User: The target is a DUF493 domain-containing protein from a Gammaproteobacteria bacterium.

Target sequence: MEDNETLMTFPCDFSIKAIGKSSDTIETTVLNIIRHHAERAKTSATQASSGGKYTSITVTFQATSQQQLDKIYQQLGQEPDIHYVL

Starting binder: SPATYAIRRLLRLFEQGNAPEYLSKVADEEAYKELIKDIKNVLAGKDEKLLKKILKKIRKERKKFKAQ

The predicted pose of the binder on its target:
Amino acid sequence: MEDNETLMTFPCDFSIKAIGKSSDTIETTVLNIIRHHAERAKTSATQASSGGKYTSITVTFQATSQQQLDKIYQQLGQEPDIHYVL
Amino acid sequence: SPATYAIRRLLRLFEQGNAPEYLSKVADEEAYKELIKDIKNVLAGKDEKLLKKILKKIRKERKKFKAQ
Repeated sequence: MEDNETLMTFPCDFSIKAIGKSSDTIETTVLNIIRHHAERAKTSATQASSGGKYTSITVTFQATSQQQLDKIYQQLGQEPDIHYVL
Repeated sequence: SPATYAIRRLLRLFEQGNAPEYLSKVADEEAYKELIKDIKNVLAGKDEKLLKKILKKIRKERKKFKAQ
């Protein structure tokens, strides 16, 4: 077994990139979901897709546990305006 | 890296049967192209085995989705 991705050491600096439909509210939507679990999370980058229809929002925060990360990904994935998360 | 972690998490989601729900959110060609571009930007030249694995899985699941 050579899979080491589950052996993260917490706390650690982490970032999540979310892609959603461009709107006045998409950055705030992404940031607020993450801040619910990581109060000091900050947007570190935003970038529009080539056609302008989608916006990439990168949020940086301190990850404190695997359970925290799982909840963040789950809640971002439930958001209808967020199309995918990396 | 965080992005590599997220791609491995995506593989696990597909293995757990969540591919149809996920792919419905990237059915639009612009969103799909952005996803593929992002995965390549993370993995190309760094982890070619994972890159081939995730792209093969996405394409297979997308083919099933579009055949409906």

Expert: All structures and binding effects here are model predictions, so experiments might show something different.

User: The first trial is D38->W. The binder's D38, in helix 3, forms a salt bridge with the target's K17, hydrogen-bonds to Y84 and touches L86. What happens?

Expert: The modelled interface deteriorates sharply. Tryptophan lies against the target's K17 and L86, but the salt bridge and hydrogen bond disappear. Its bulk probably cannot make up for the missing carboxylate.

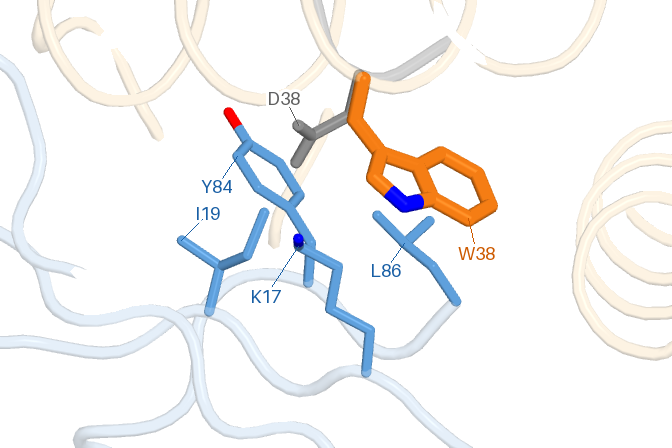
D38->W near the target's K17, Y84 and L86, with the old side chain gray, the new one orange and target residues blue. Each close-up shows one of several predicted models, with close polar atoms joined by dashes; only those that persist from model to model count as bonds in the text.

User: What about I7->L/D28->S? The binder's I7 grazes the target's L86, while D28, in a loop, pairs with K53 and hydrogen-bonds to Y54.

Expert: This scores far below the starting design, and the binder has no reliable placement. Losing the negative charge opposite the target's lysine may matter, though the two changes cannot be separated.

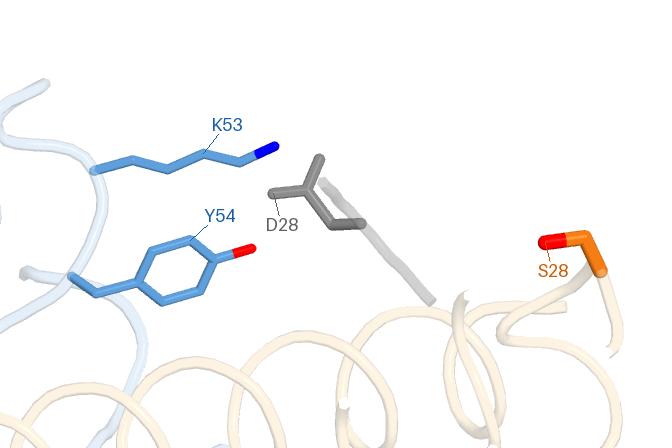
D28->S, overlaid on the earlier pose, with the target's K53 and Y54.

User: Next is Y5->E/I39->W. The binder's Y5, in helix 1, rests against the target's M8, F14 and Y73 and hydrogen-bonds to Q66; I39 only brushes L86.

Expert: The pair is expected to hurt. The binder's E5 finds no steady partner, and W39 remains at the fringe. A charged side chain probably suits that largely hydrophobic patch less well than tyrosine's ring.

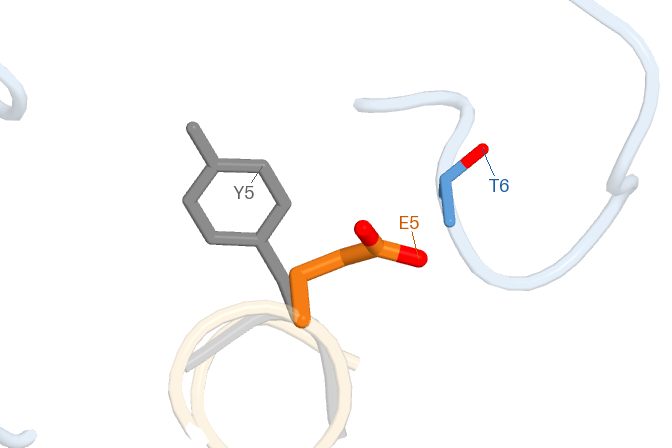
Y5->E near the target's T6, with the old binder overlaid on the new pose.

User: How does D28->I fare, replacing the binder's link to the target's K53 and Y54?

Expert: It is predicted to be very harmful, leaving the binding position uncertain. This lone change suggests that the aspartate matters, since isoleucine offers neither a charge nor a side-chain hydrogen bond.

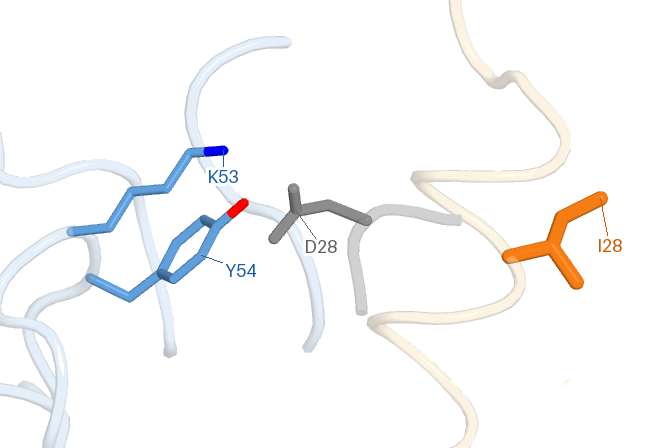
D28->I, overlaid on the earlier pose, with the target's K53 and Y54.

User: And P2->W/I39->M? The binder's P2, at the start of helix 1, touches the target's F14, and I39 lightly meets L86.

Expert: The modelled interface deteriorates badly, with no dependable arrangement of the two proteins. Tryptophan might be too large for that spot, but either change could be responsible.

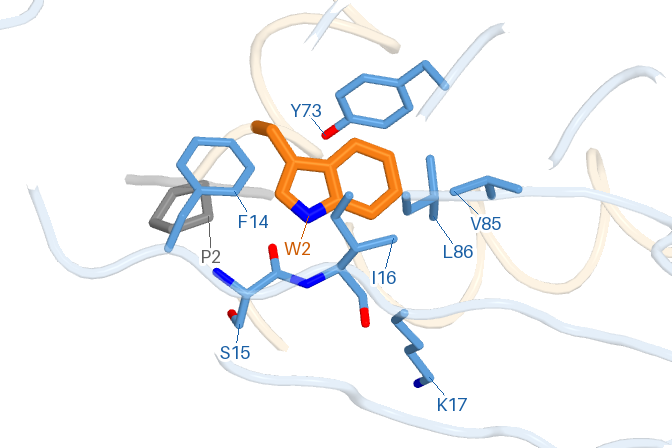
P2->W, overlaid on the earlier pose, near the target's F14, S15 and Y73.

User: Consider E30->P. The binder's E30, in helix 3, hydrogen-bonds to the target's S49 and the backbone of G51, G52 and K53, and touches Y54.

Expert: That is expected to hurt greatly, and the binder's placement becomes unclear. Proline cannot reproduce those side-chain hydrogen bonds, and its rigid ring may also reshape the start of the helix.

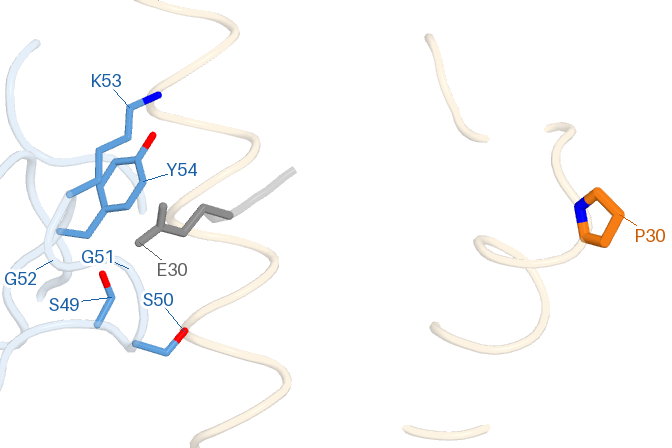
E30->P, overlaid on the earlier pose, beside the target's S49 through Y54.

User: What does A6->F do? The binder's A6 sits against the target's Y73 and L86.

Expert: It scores far below the starting design. Phenylalanine keeps both neighbors and reaches the target's V85, but the binder's E34 and D38 lose some contact with Y84. The large ring may wedge the surfaces apart where alanine lets them close.

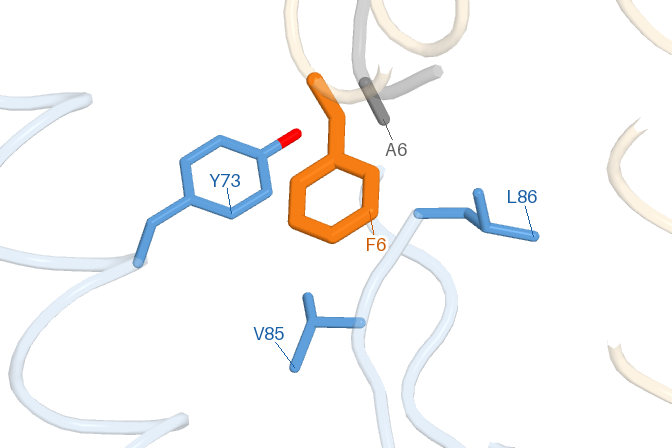
A6->F with the target's Y73, V85 and L86.

User: Now K25->E/I39->L. The binder's K25, in helix 2, hydrogen-bonds to the backbone of the target's G77, E79 and I82, and its own backbone bonds to H83. I39 skims L86.

Expert: Together they are predicted to be strongly harmful. The binder's L39 meets the target's L86 more fully, but E25 loses the hydrogen bonds and hardly reaches H83. Lysine can donate to backbone carbonyl oxygens whereas glutamate would repel them, making that the likelier cause.

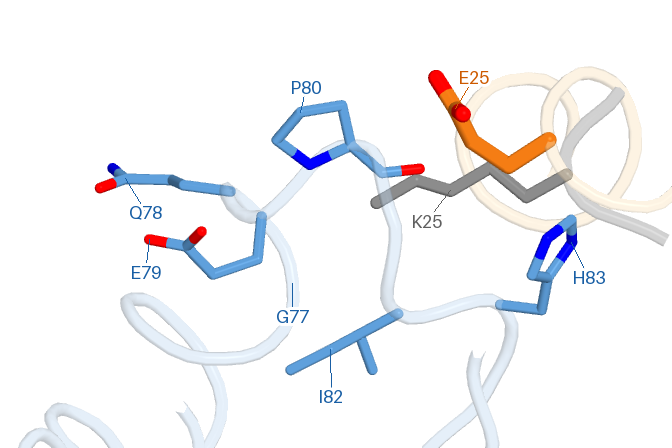
K25->E with the target's G77, E79, I82 and H83.

User: What of D28->W/D38->I? These binder aspartates pair with the target's K53 and K17, respectively.

Expert: The modelled interface deteriorates severely, and no trustworthy pose emerges. Neither replacement can form a salt bridge, which fits the earlier losses at each position.

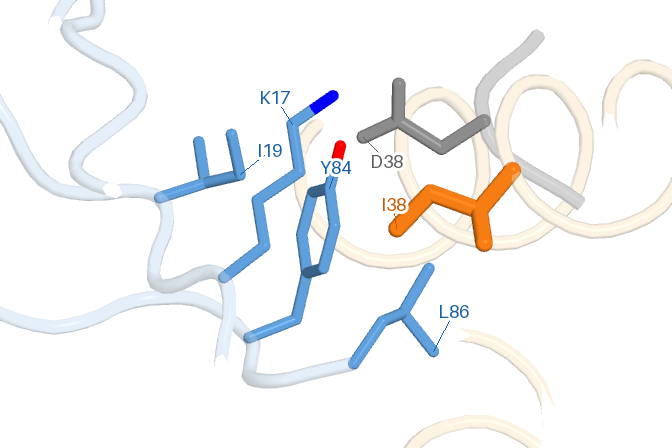
D38->I, overlaid on the earlier pose, with the target's K17, Y84 and L86.

User: How about Y22->H/L35->E? Both binder residues lie against the target's Y84, and L35 also hydrogen-bonds to it through the backbone.

Expert: The pair is expected to hurt a great deal, with the binder's position left unresolved. Both replacements are more polar and may make a poorer lining around that aromatic ring, though their separate effects are unknown.

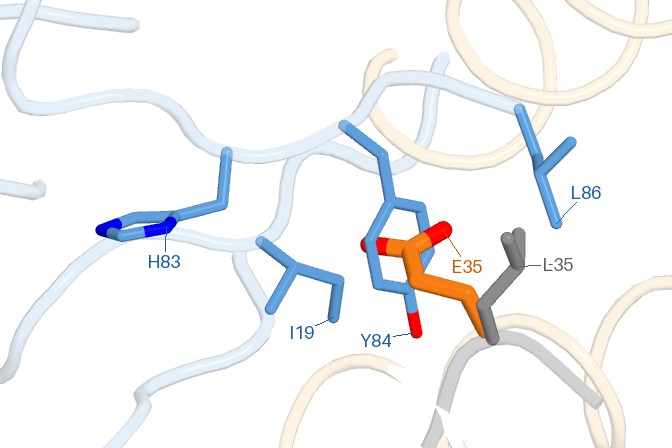
L35->E, overlaid on the earlier pose, with the target's I19, Y84 and L86.

User: What happens with P2->N, where the binder's proline touches the target's F14?

Expert: The modelled interface improves, and this becomes the best design so far. Asparagine keeps the F14 contact. Elsewhere, the binder's Y5 gains a hydrogen bond to the target's D70, E30 rests against S49 and D38 against K17. A less rigid helix start may let the binder settle, though the local contacts alone don't explain the gain.

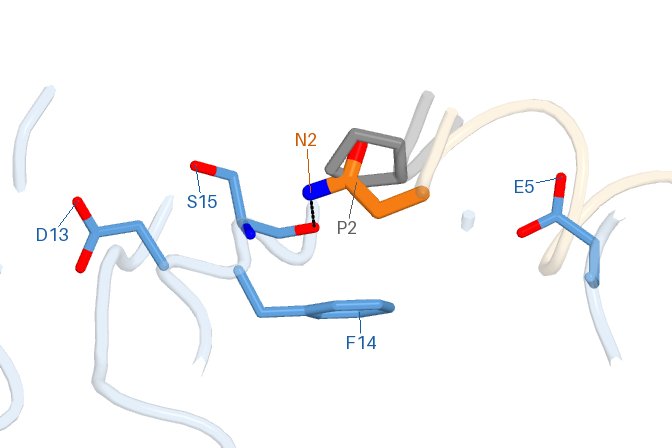
P2->N with the target's D13, F14 and S15.

User: With N2 carried forward, what about E34->P? The binder's E34 touches the target's S49 and Y84, hydrogen-bonds to the backbone of S50, and bonds to Y84 through its own backbone.

Expert: It scores far below the best design so far. Proline keeps the Y84 contacts but loses S49 and S50. Lacking an amide hydrogen, it probably also distorts helix 3.

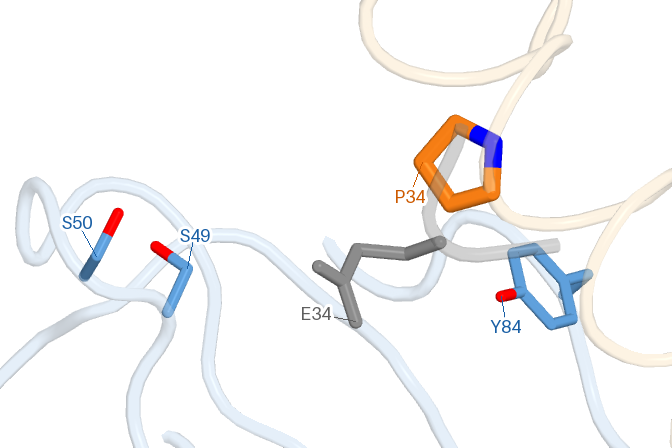
E34->P with the target's S49, S50 and Y84.

User: And K25->Y? Here the binder's lysine hydrogen-bonds to the target's backbone at G77 and I82, and its own backbone bonds to H83.

Expert: This is predicted to be very harmful. Tyrosine lies against the target's H83 and Y84 but makes none of those hydrogen bonds. Ring contact seems a poor substitute for lysine's flexible reach and charged tip.

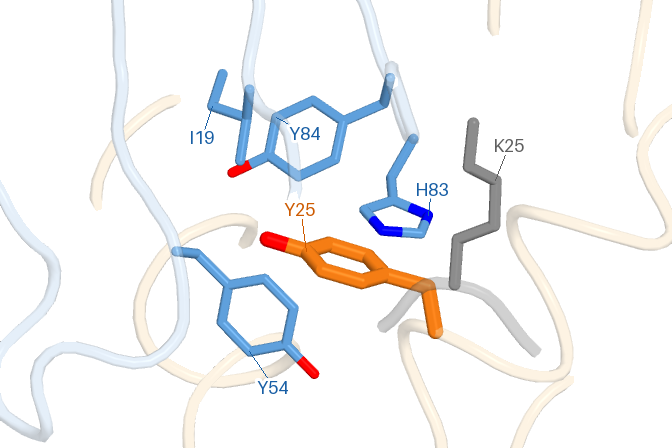
K25->Y near the target's H83 and Y84, with the old binder overlaid on the new pose.

User: Next comes A31->I/L35->F, both in helix 3. The binder's A31 touches the target's Y54, while L35 lies against Y84 and forms a backbone hydrogen bond with it.

Expert: These are expected to help, and both are kept alongside N2 in the best design so far. The binder's I31 spans the target's Y54, H83 and Y84, and F35 preserves the Y84 contacts. D28 lets go of Y54, and Y5 loses its hydrogen bond to Q66. Fuller hydrophobic packing around the target's rings probably outweighs those losses, though neither change can be credited alone.

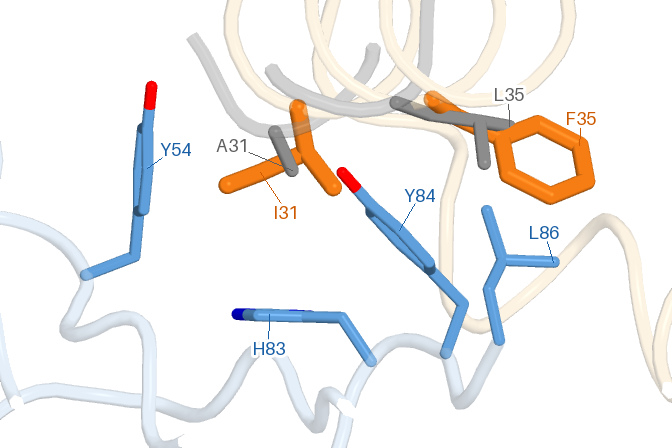
A31->I/L35->F with the target's Y54, H83, Y84 and L86.

User: On that design, what does D38->A do? The binder's aspartate still pairs with the target's K17 and hydrogen-bonds to Y84.

Expert: The modelled interface deteriorates. Alanine loses both interactions and only grazes the target's Y84 and L86. Since a small replacement also does harm, crowding alone is unlikely to explain the earlier tryptophan result.

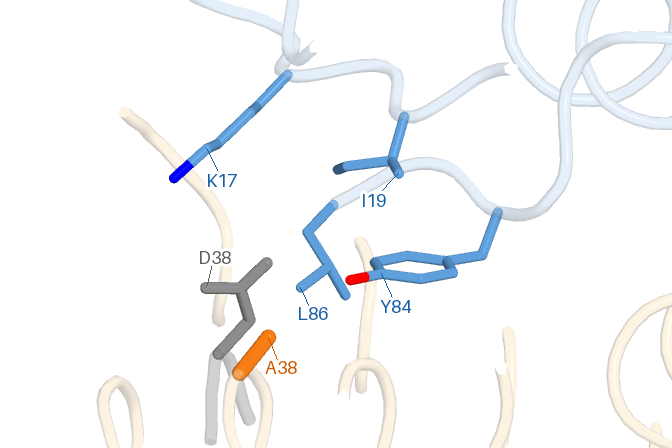
D38->A with the target's K17, Y84 and L86.

User: What about D38->S, at that same binder position facing the target's K17 and Y84?

Expert: It scores below the best design so far. Serine keeps a hydrogen bond to Y84 but cannot form the salt bridge, suggesting that the negative charge itself matters.

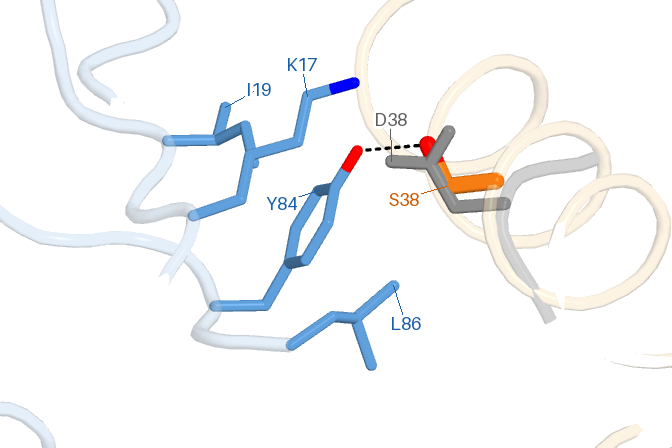
D38->S with the target's K17, Y84 and L86.

User: And K25->M/D38->A? The binder's K25 bonds to the target's backbone at G77, E79 and I82, while D38 engages K17 and Y84.

Expert: The combination is predicted to be severely harmful. The binder's M25 touches only the target's Y84, and A38 again makes little contact. The drop exceeds that of D38->A alone, so methionine probably adds harm: it has a long, flexible chain but lacks lysine's hydrogen-bonding tip.

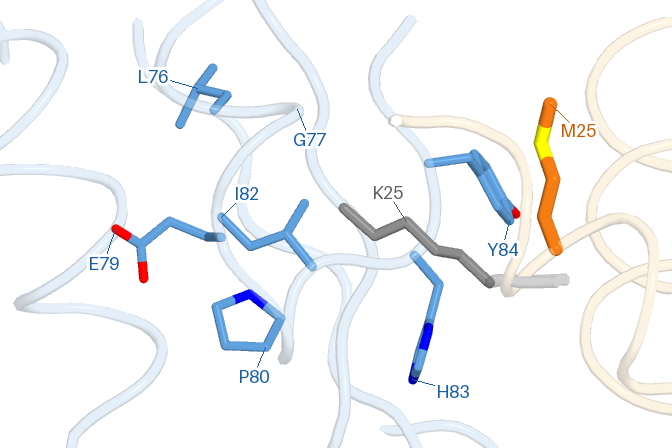
K25->M with the target's G77, E79, I82 and Y84.

User: How does Y5->M/A6->V fare? The binder's Y5 touches the target's M8, F14, Q66, L69 and Y73 and hydrogen-bonds to D70; A6 meets Y73 and L86.

Expert: The pair is expected to hurt. Methionine retains only the target's M8 and F14, and valine only L86. Losing Y73 at both positions, along with the D70 hydrogen bond, probably loosens helix 1's hold.

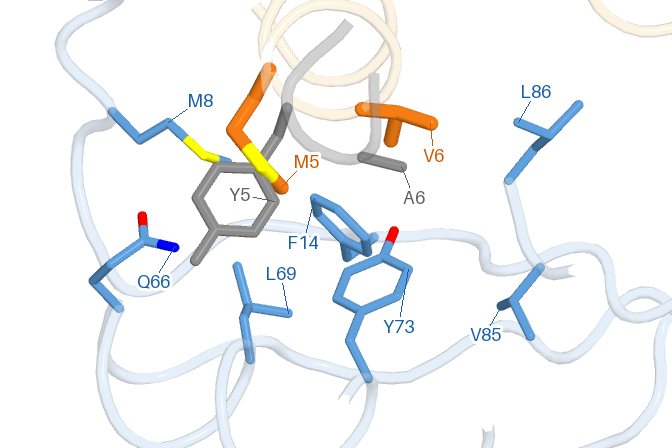
Y5->M/A6->V with the target's M8, F14, Y73 and L86.

User: Which design is best overall, and what does this target want?

Expert: The best carries P2->N/A31->I/L35->F. It scores far above the starting design, with a confidently predicted interface.

Final binder: SNATYAIRRLLRLFEQGNAPEYLSKVADEEIYKEFIKDIKNVLAGKDEKLLKKILKKIRKERKKFKAQ

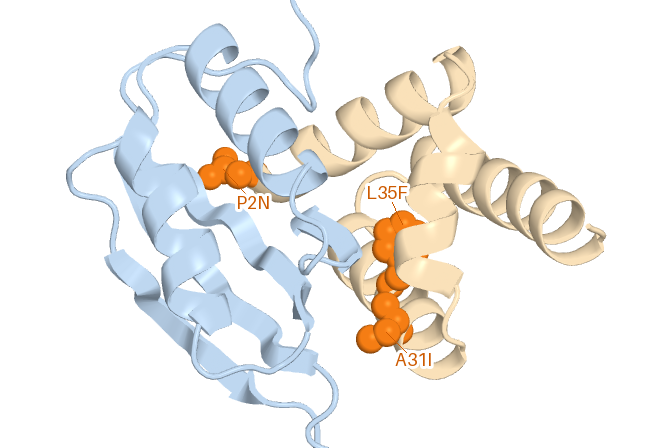
The final complex, with the target pale blue, the binder pale orange and side chains that differ from the start as orange spheres.

The predictions favor a hydrophobic lining around the target's Y54, H83 and Y84, supplied by the binder's I31 and F35 along with Y22 and V26. Around it, they favor specific charges: lysine at binder position 25 for the target's backbone at G77, E79 and I82, and aspartates at 28 and 38 for its K53 and K17.

In helix 1, they favor asparagine at 2 beside the target's D13 and F14, tyrosine at 5 to cover the M8, F14 and Y73 patch and bond to D70, and a small alanine at 6 against Y73 and L86.

They argue against removing those charges, adding bulk at binder position 6, or putting proline at 30 or 34. On evidence from paired changes only, they also disfavor acidic side chains at 5 and 35, where the binder meets the target's aromatic rings.